# Shaping a minibinder against mayfly profilin

The target is a protein annotated as profilin, from the mayfly Cloeon dipterum.

Target sequence: MTWLVSADESDVTMVQCQWLRFSSRRVVPISEFDPSKFVNVQEAVLARTWHEGNLLPGYALLGQNAGYFVDDNCMVRKTELTDLHIISGNANMWKLHQEGQELPGTAIQIGKTDKNEPLYVGCVSWDGVVLYGKVRAGGSCFVATKDAVLEAKTYFILVEAPRGLLKK

Starting binder, 76 residues: SLRLQQRTMNFILTYINKFAPNPSKKENDAVTDAYPALVAEFEREMREAGTTDPFYHSDEEIRRRVEAALRIIFSQ

Folding the sequences together gives this model.
């Protein structure tokens, strides 16, 4: 199911257009997300939240009614599920990436800073599970946990499906 | 499934953090290709077994097959 974020979020409109051309990603309110598609709702799902003019990528833990995001001061931002959007779609478009490397041209912008700088998504392994975090071009992946921000210099970055194949 | 994808990613990242913390560009590209291939193979095996159980493959089996693929990539 595909769902577009409402037009009253102007910066999301720009992300939507780019998103629709290169991905089947879907942004939904939590009220429209069907958690029965996950065997264990304790696992992280990709999410984003608005915070002080930033649109921050991170993750939700549906079984804990919690979202975890890294703010512009590199601090943990915790939310309830009503204060975030779940991002769903074909997640098998991940590329191994490292801090300092040139951003892939197919990297998907999921968020932005309050200065309108793009934010991307990375995933890392922590304590035997996968978590999602925010990435700036050329940077590390920063991932929130309950009490700390993790920095990973090698991570999977979220990219579009092979762009040549999708433009036929 | 998302669960199988996340477990596969977890074992890939765990291996890299432990044994290959600074992959070359060629190694990055090879890992990028191996990830969806491994997931597709696990999903095919589940379909052939007639199951949707995301734990059809044990953690040890996924780890072993991930590690086998990554040893080839990182040994040249």
């Amino acid at each position: 199911m595909t769902w577009l974020v409402s037009a009253d979020e102007s910066d999301v409109t720009m992300v939507q257009c780019q998103w629709l051309r290169f991905s089947s990603r879907r942004v939904v309110p939590i009220s429209e997300f069907d958690p029965s598609k996950f065997v264990n709702v304790q696992e992280a799902v990709l999410a984003r939240t608005w915070h002080e003019g930033n649109l921050l990528p991170g993750y939700a833990l549906l079984g804990q009614n919690a979202g975890y995001f890294v703010d512009d001061n590199c601090m943990v931002r915790k939310t309830e599920l009503t204060d975030l959007h779940i991002i769903s779609g074909n997640a098998n478009m991940w590329k191994l990436h490292q801090e300092g490397q040139e951003l892939p041209g197919t990297a998907i912008q999921i968020g932005k800073t309050d200065k309108n700088e793009p934010l991307y998504v990375g995933c890392v392994s922590w304590d035997g599970v996968v978590l999602y975090g925010k990435v700036r071009a050329g940077g590390s992946c920063f991932v929130a946990t309950k009490d700390a921000v993790l920095e990973a210099k090698t991570y999977f970055i979220l990219v579009e499906a092979p762009r040549g194949l999708l433009k036929k | 499934s998302l669960r199988l994808q996340q477990r596969t990613m977890n074992f890939i990242l765990t291996y890299i953090n432990k044994f290959a913390p600074n992959p070359s560009k060629k190694e990055n590209d090879a890992v990028t290709d191996a990830y969806p291939a491994l997931v597709a193979e696990f999903e095919r095996e589940m379909r052939e077994a007639g199951t949707t159980d995301p734990f059809y493959h044990s953690d040890e089996e996924i780890r072993r097959r991930v590690e086998a693929a990554l040893r080839i990539i990182f040994s040249q």

The site spans several target strands and nearby loops. Target W94, L96, C123 and F156 offer nonpolar surface, while E43, K95, Q98 and S125 offer charged or polar partners. The binder starts with its first helix across target F156 and S125, and its second along K95 and L96.

Every structure and binding effect here is computed, not measured in a laboratory. Each design changes the baseline, the best binder so far, and "position" always refers to the binder.

## L to I at position 2, L to F at position 13

Problem: How do these changes alter the predicted interaction?

Solution: It is diminished, so the baseline stays. Position 2 has no steady contact either way. Binder L13, in the first helix, rests against target C123, V124, S125 and F156. F13 trades C123 and F156 for W126, the pose shifts, and binder R3 loses its salt bridge to target E43. The ring may be too bulky here.

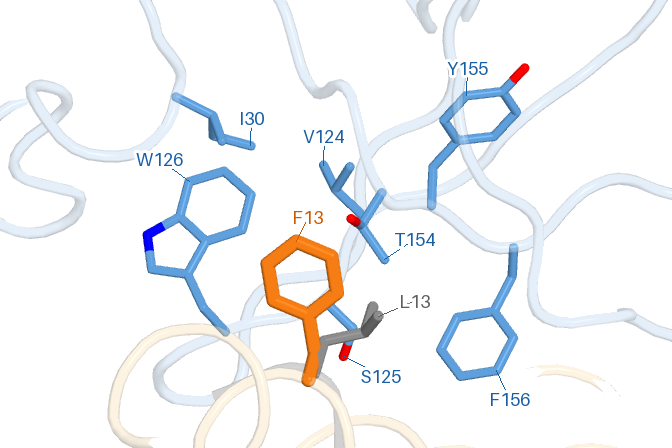
L to F at position 13, old side chain gray and new orange, with target residues including V124, W126 and F156 in blue. Throughout, dashed lines are the polar contacts of just the one model drawn; only those that persist from model to model count as bonds in the text.

## R to E at position 3, M to E at position 9, I to W at position 16

Problem: How does this design compare with the baseline in predicted affinity?

Solution: It falls far short, and no reliable pose emerges. In the baseline, binder R3 pairs with target E43, M9 lies against target W94, C123 and F156, and I16 meets target L96. Charge repulsion, a buried carboxylate and crowding could each contribute.

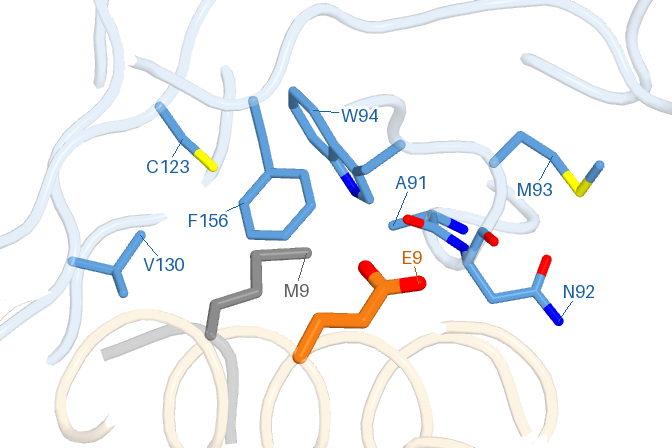
M to E at position 9, laid onto the earlier pose, near target W94, C123 and F156.

## L to N at position 13, I to M at position 16

Problem: Would this pair be a step backward?

Solution: Yes, predicted binding worsens greatly, and the binder cannot be placed with confidence. Asparagine brings a polar amide where leucine covers target V124 and F156, which plausibly costs hydrophobic packing. Methionine may also fit target L96 differently.

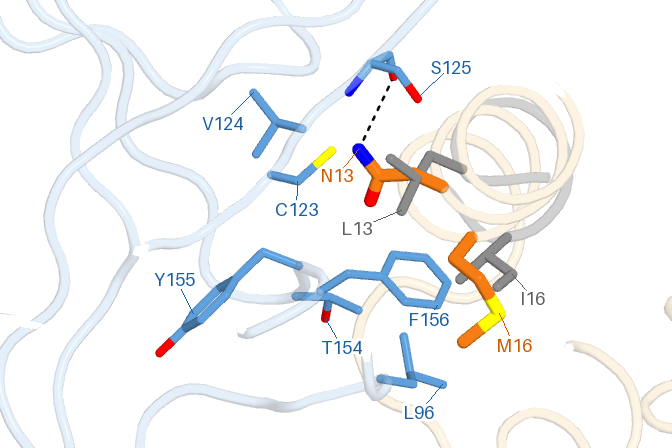
L to N at position 13 and I to M at position 16, with target L96, V124 and F156.

## I to M at position 12, I to Q at position 16

Problem: If we replace both isoleucines, should we expect improvement?

Solution: No, expect a steep decline, with no dependable pose. Binder I12 and I16 normally touch target F156 and L96, respectively. More flexible side chains, one of them polar, probably suit that greasy surface poorly.

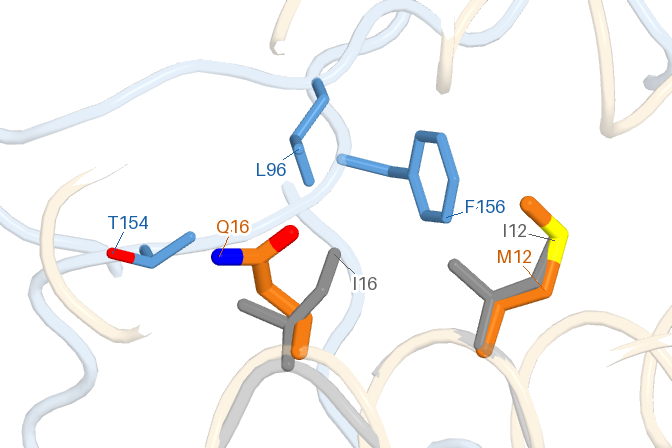
I to M at position 12 and I to Q at position 16, overlaid on the earlier pose beside target L96 and F156.

## L to E at position 2, L to Y at position 13

Problem: Would this design bind less well than the baseline?

Solution: Yes, far less well, by prediction. Position 2 still has no steady partner. Binder Y13 gains packing and a backbone hydrogen bond at target T154 but leaves C123. The pose moves, and binder T14 loses its hydrogen bond to target S125. Again, a ring seems to displace the helix.

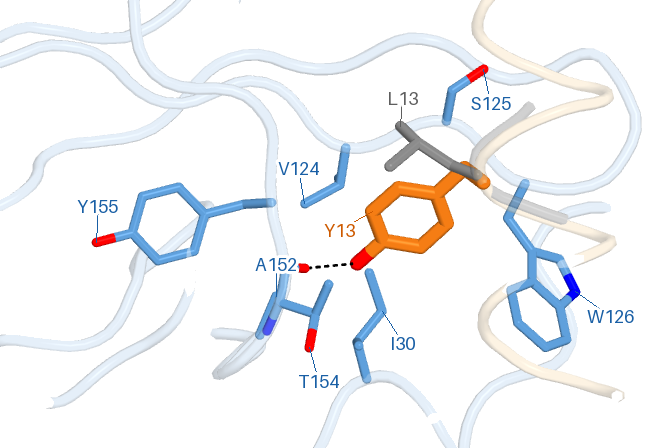
L to Y at position 13, with target V124, S125 and T154.

## Q to K at position 6, M to L at position 9, N to A at position 28

Problem: Would you call the result a stronger or weaker binder?

Solution: Much stronger, as modelled, and it becomes the baseline. Binder K6 keeps glutamine's hydrogen bond to the target A44 backbone and exchanges contacts with V130 and Y132 for a salt bridge to E43. Binder L9 retains target W94 and F156 but not C123. Binder A28, in the second helix, stays against target L96 without the hydrogen bond to Q98. The new charge pair is a plausible cause, though no change is tested alone.

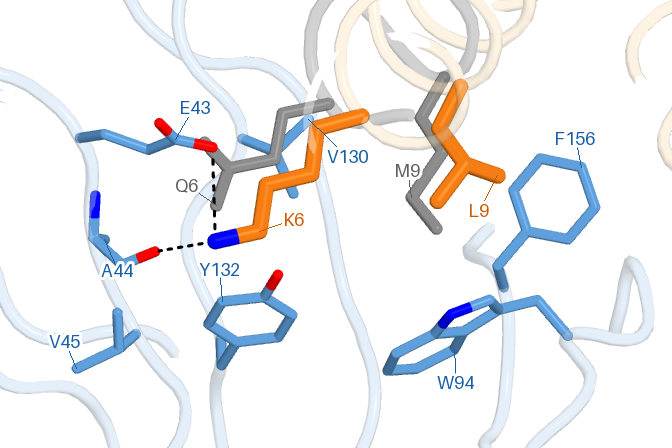
Q to K at position 6 and M to L at position 9, with target E43, A44, W94 and F156.

## N to E at position 10, K to Y at position 25

Problem: What do these changes do to the modelled interaction?

Solution: They diminish it, and neither is kept. Binder E10 still hydrogen-bonds to target S125, but replaces asparagine's bond to the G128 backbone with packing along G128, V129 and V130. Binder Y25 settles against target Q101, which lysine only grazes. A carboxylate beside valines may cost more than the added contact returns.

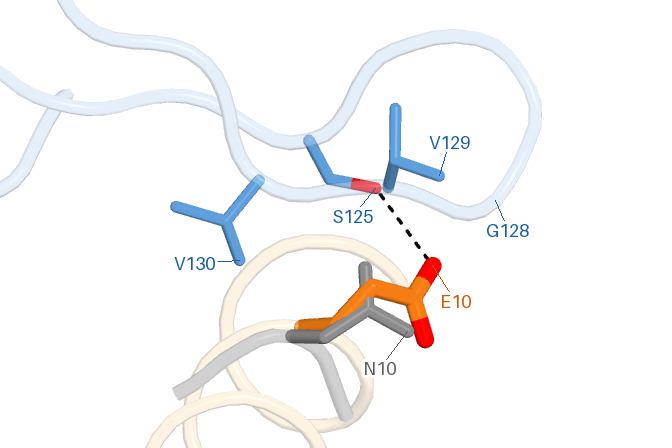
N to E at position 10, with target S125, G128, V129 and V130.

## N to T at position 10, T to I at position 32

Problem: How does predicted affinity compare with the baseline's?

Solution: It falls far short, leaving the pose uncertain. Threonine may not bridge target S125 and G128 as binder N10 does. In the second helix, T32 touches target K95 and hydrogen-bonds to the L96 backbone, and isoleucine has no hydroxyl for such a bond.

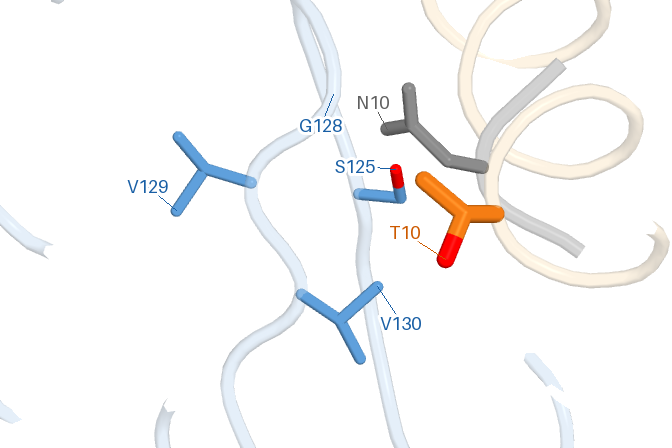
N to T at position 10, near target S125 and G128.

## L to E at position 9, L to V at position 13, N to D at position 22

Problem: Would these changes set the binder back?

Solution: Yes, computed binding worsens sharply, with no trustworthy pose. Glutamate would put charge against target W94 and F156, and valine may underfill leucine's space by V124. Aspartate also adds charge where the binder's loop hydrogen-bonds to target Q98. Their effects cannot be separated.

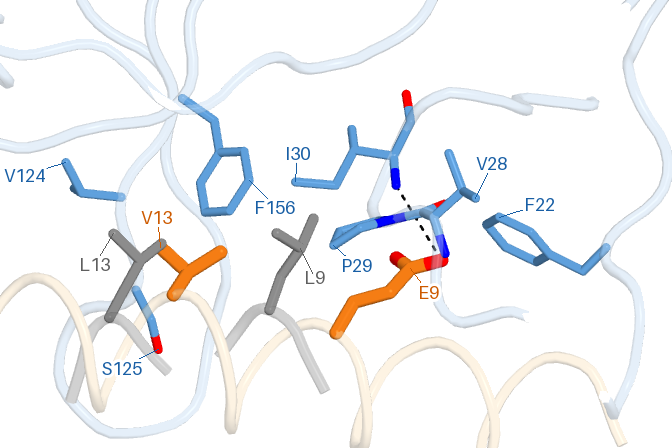
L to E at position 9 and L to V at position 13, with target I30, V124 and F156.

## L to M at position 9, P to A at position 36

Problem: If we introduce this pair, should the binder improve?

Solution: Yes, improvement is expected, and both changes enter the baseline. Restored M9 reaches target C123 as well as W94 and F156, while binder L13 gives up C123. Position 36 has no steady contact before or after, but neighbouring Y35 now meets target F156. Removing proline may steady the second helix, so either change could be responsible.

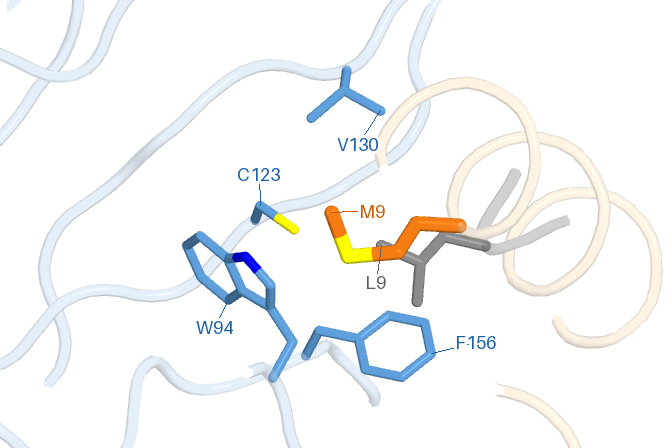
L to M at position 9, with target W94, C123 and F156.

## L to W at position 13, D to Q at position 29

Problem: Would this design bind less well than the new baseline?

Solution: Yes, it is predicted to bind far less well. Binder W13 reaches target A152 and T154 but abandons F156. The pose shifts, and binder T14 and N22 lose their hydrogen bonds, suggesting excess bulk again. At position 29, the salt bridge to target K95 becomes a simple hydrogen bond.

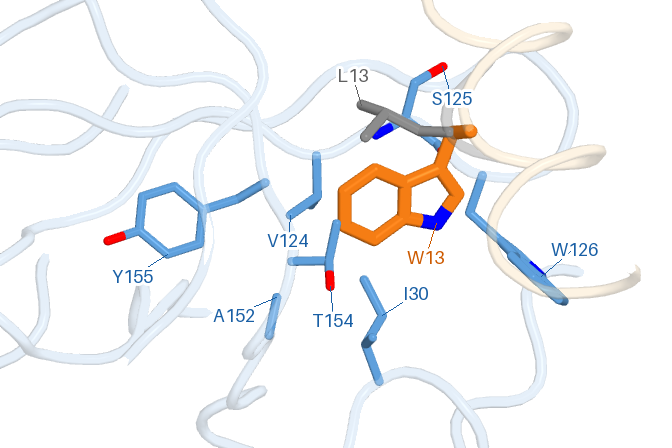
L to W at position 13, with target S125, A152 and T154.

## K to R at position 6, N to H at position 10

Problem: Is the result a stronger or weaker binder?

Solution: Neither; predicted binding is comparable, and the baseline stays. Binder R6 preserves the links to target E43 and A44, while H10 preserves those to target S125 and G128. Similar chemistry may explain the tie, although some hydrogen bonds elsewhere disappear or change partners.

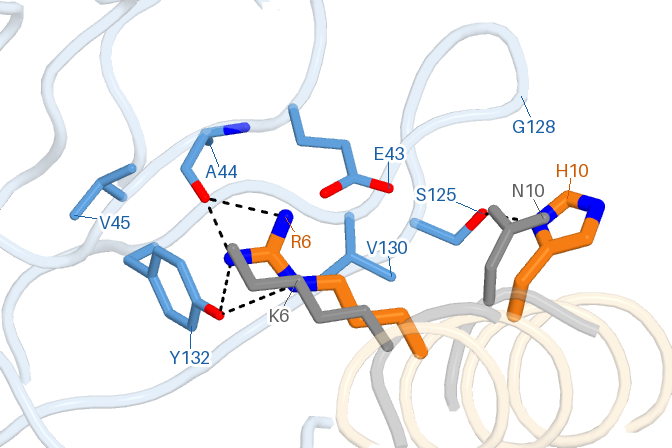
K to R at position 6 and N to H at position 10, with target E43, A44, S125 and G128.

## K to R at position 6, L to I at position 13, D to E at position 29

Problem: How do these changes affect the computed interaction?

Solution: It is greatly diminished. Binder R6 now touches target E43 without a salt bridge, I13 loses target V124 and Y155, and E29 no longer pairs with target K95. Since arginine is tolerated in the previous design, isoleucine's branching or glutamate's extra length seems the likelier cause.

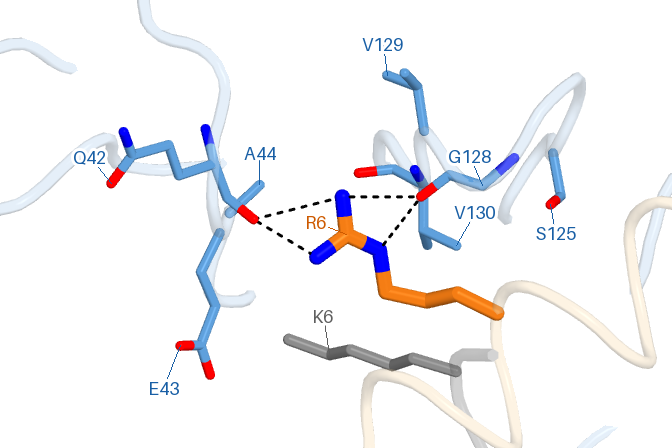
K to R at position 6, with target E43, A44 and V130.

## S to L at position 24, A to M at position 28

Problem: Where does this design stand against the baseline in predicted affinity?

Solution: It falls short. Binder S24 brushes target Q98, whereas L24 finds no steady partner. Binder M28 extends beyond target L96 to H97 and Q98, but the binder's loop loses backbone hydrogen bonds from P21 to target T154 and from P23 to target Q98. Methionine may crowd that loop.

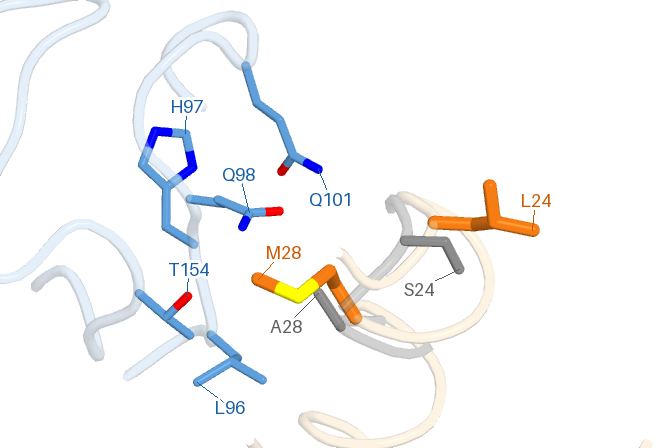
S to L at position 24 and A to M at position 28, with target L96, H97 and Q98.

## L to V at position 2, I to V at position 12, V to W at position 31

Problem: Would this combination be a step backward?

Solution: Yes, modelled binding worsens greatly. Position 2 remains without a steady contact, while positions 12 and 31 still touch target F156 and L96. Those unchanged partners do not explain the drop. Binder T14, P21 and P23 lose their baseline hydrogen bonds, perhaps because the new sizes disturb the fit.

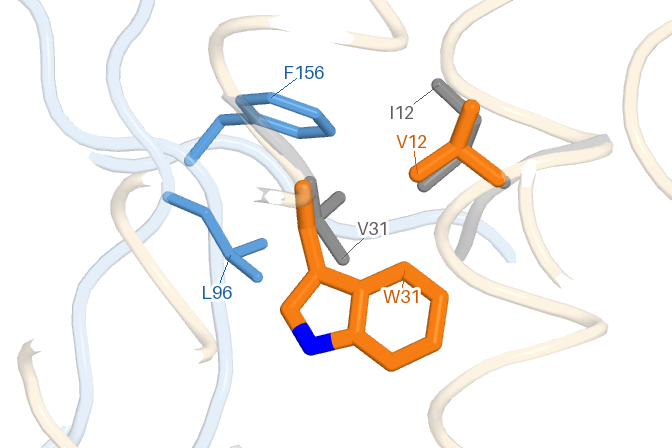
I to V at position 12 and V to W at position 31, with target L96 and F156.

## The resulting binder and what the target wants

The best design overall: SLRLQKRTMNFILTYINKFAPNPSKKEADAVTDAYAALVAEFEREMREAGTTDPFYHSDEEIRRRVEAALRIIFSQ

It carries Q to K at position 6, N to A at position 28 and P to A at position 36, with methionine restored at position 9. It is predicted to bind far better than the start, with a confidently modelled interface.

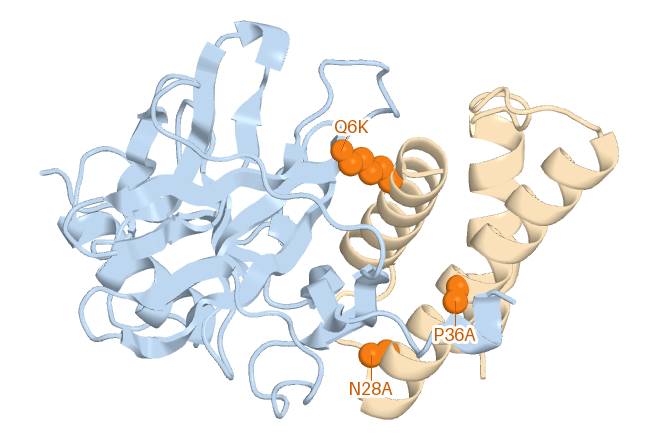
The whole final complex, target pale blue and binder pale orange, with side chains that differ from the start as orange spheres.

The predictions favor a nonpolar core of moderate side chains. Binder M9 covers target W94, C123 and F156, binder I12 and L13 also meet F156, and binder I16, A28 and V31 surround target L96. Every design that replaces L13 fares worse, although always alongside other changes.

Around that core, they favor a positive charge at position 6 for target E43, aspartate at position 29 for target K95, and a neutral hydrogen-bonding residue at position 10 for target S125. Binder T14, T32 and the P21 to P23 loop supply further hydrogen bonds worth preserving.

They disfavor designs with charged or polar residues in the core, aromatic rings at position 13, or extra bulk at positions 28 and 31. A side chain that gains contacts can cost others elsewhere, so judge each change across the whole interface.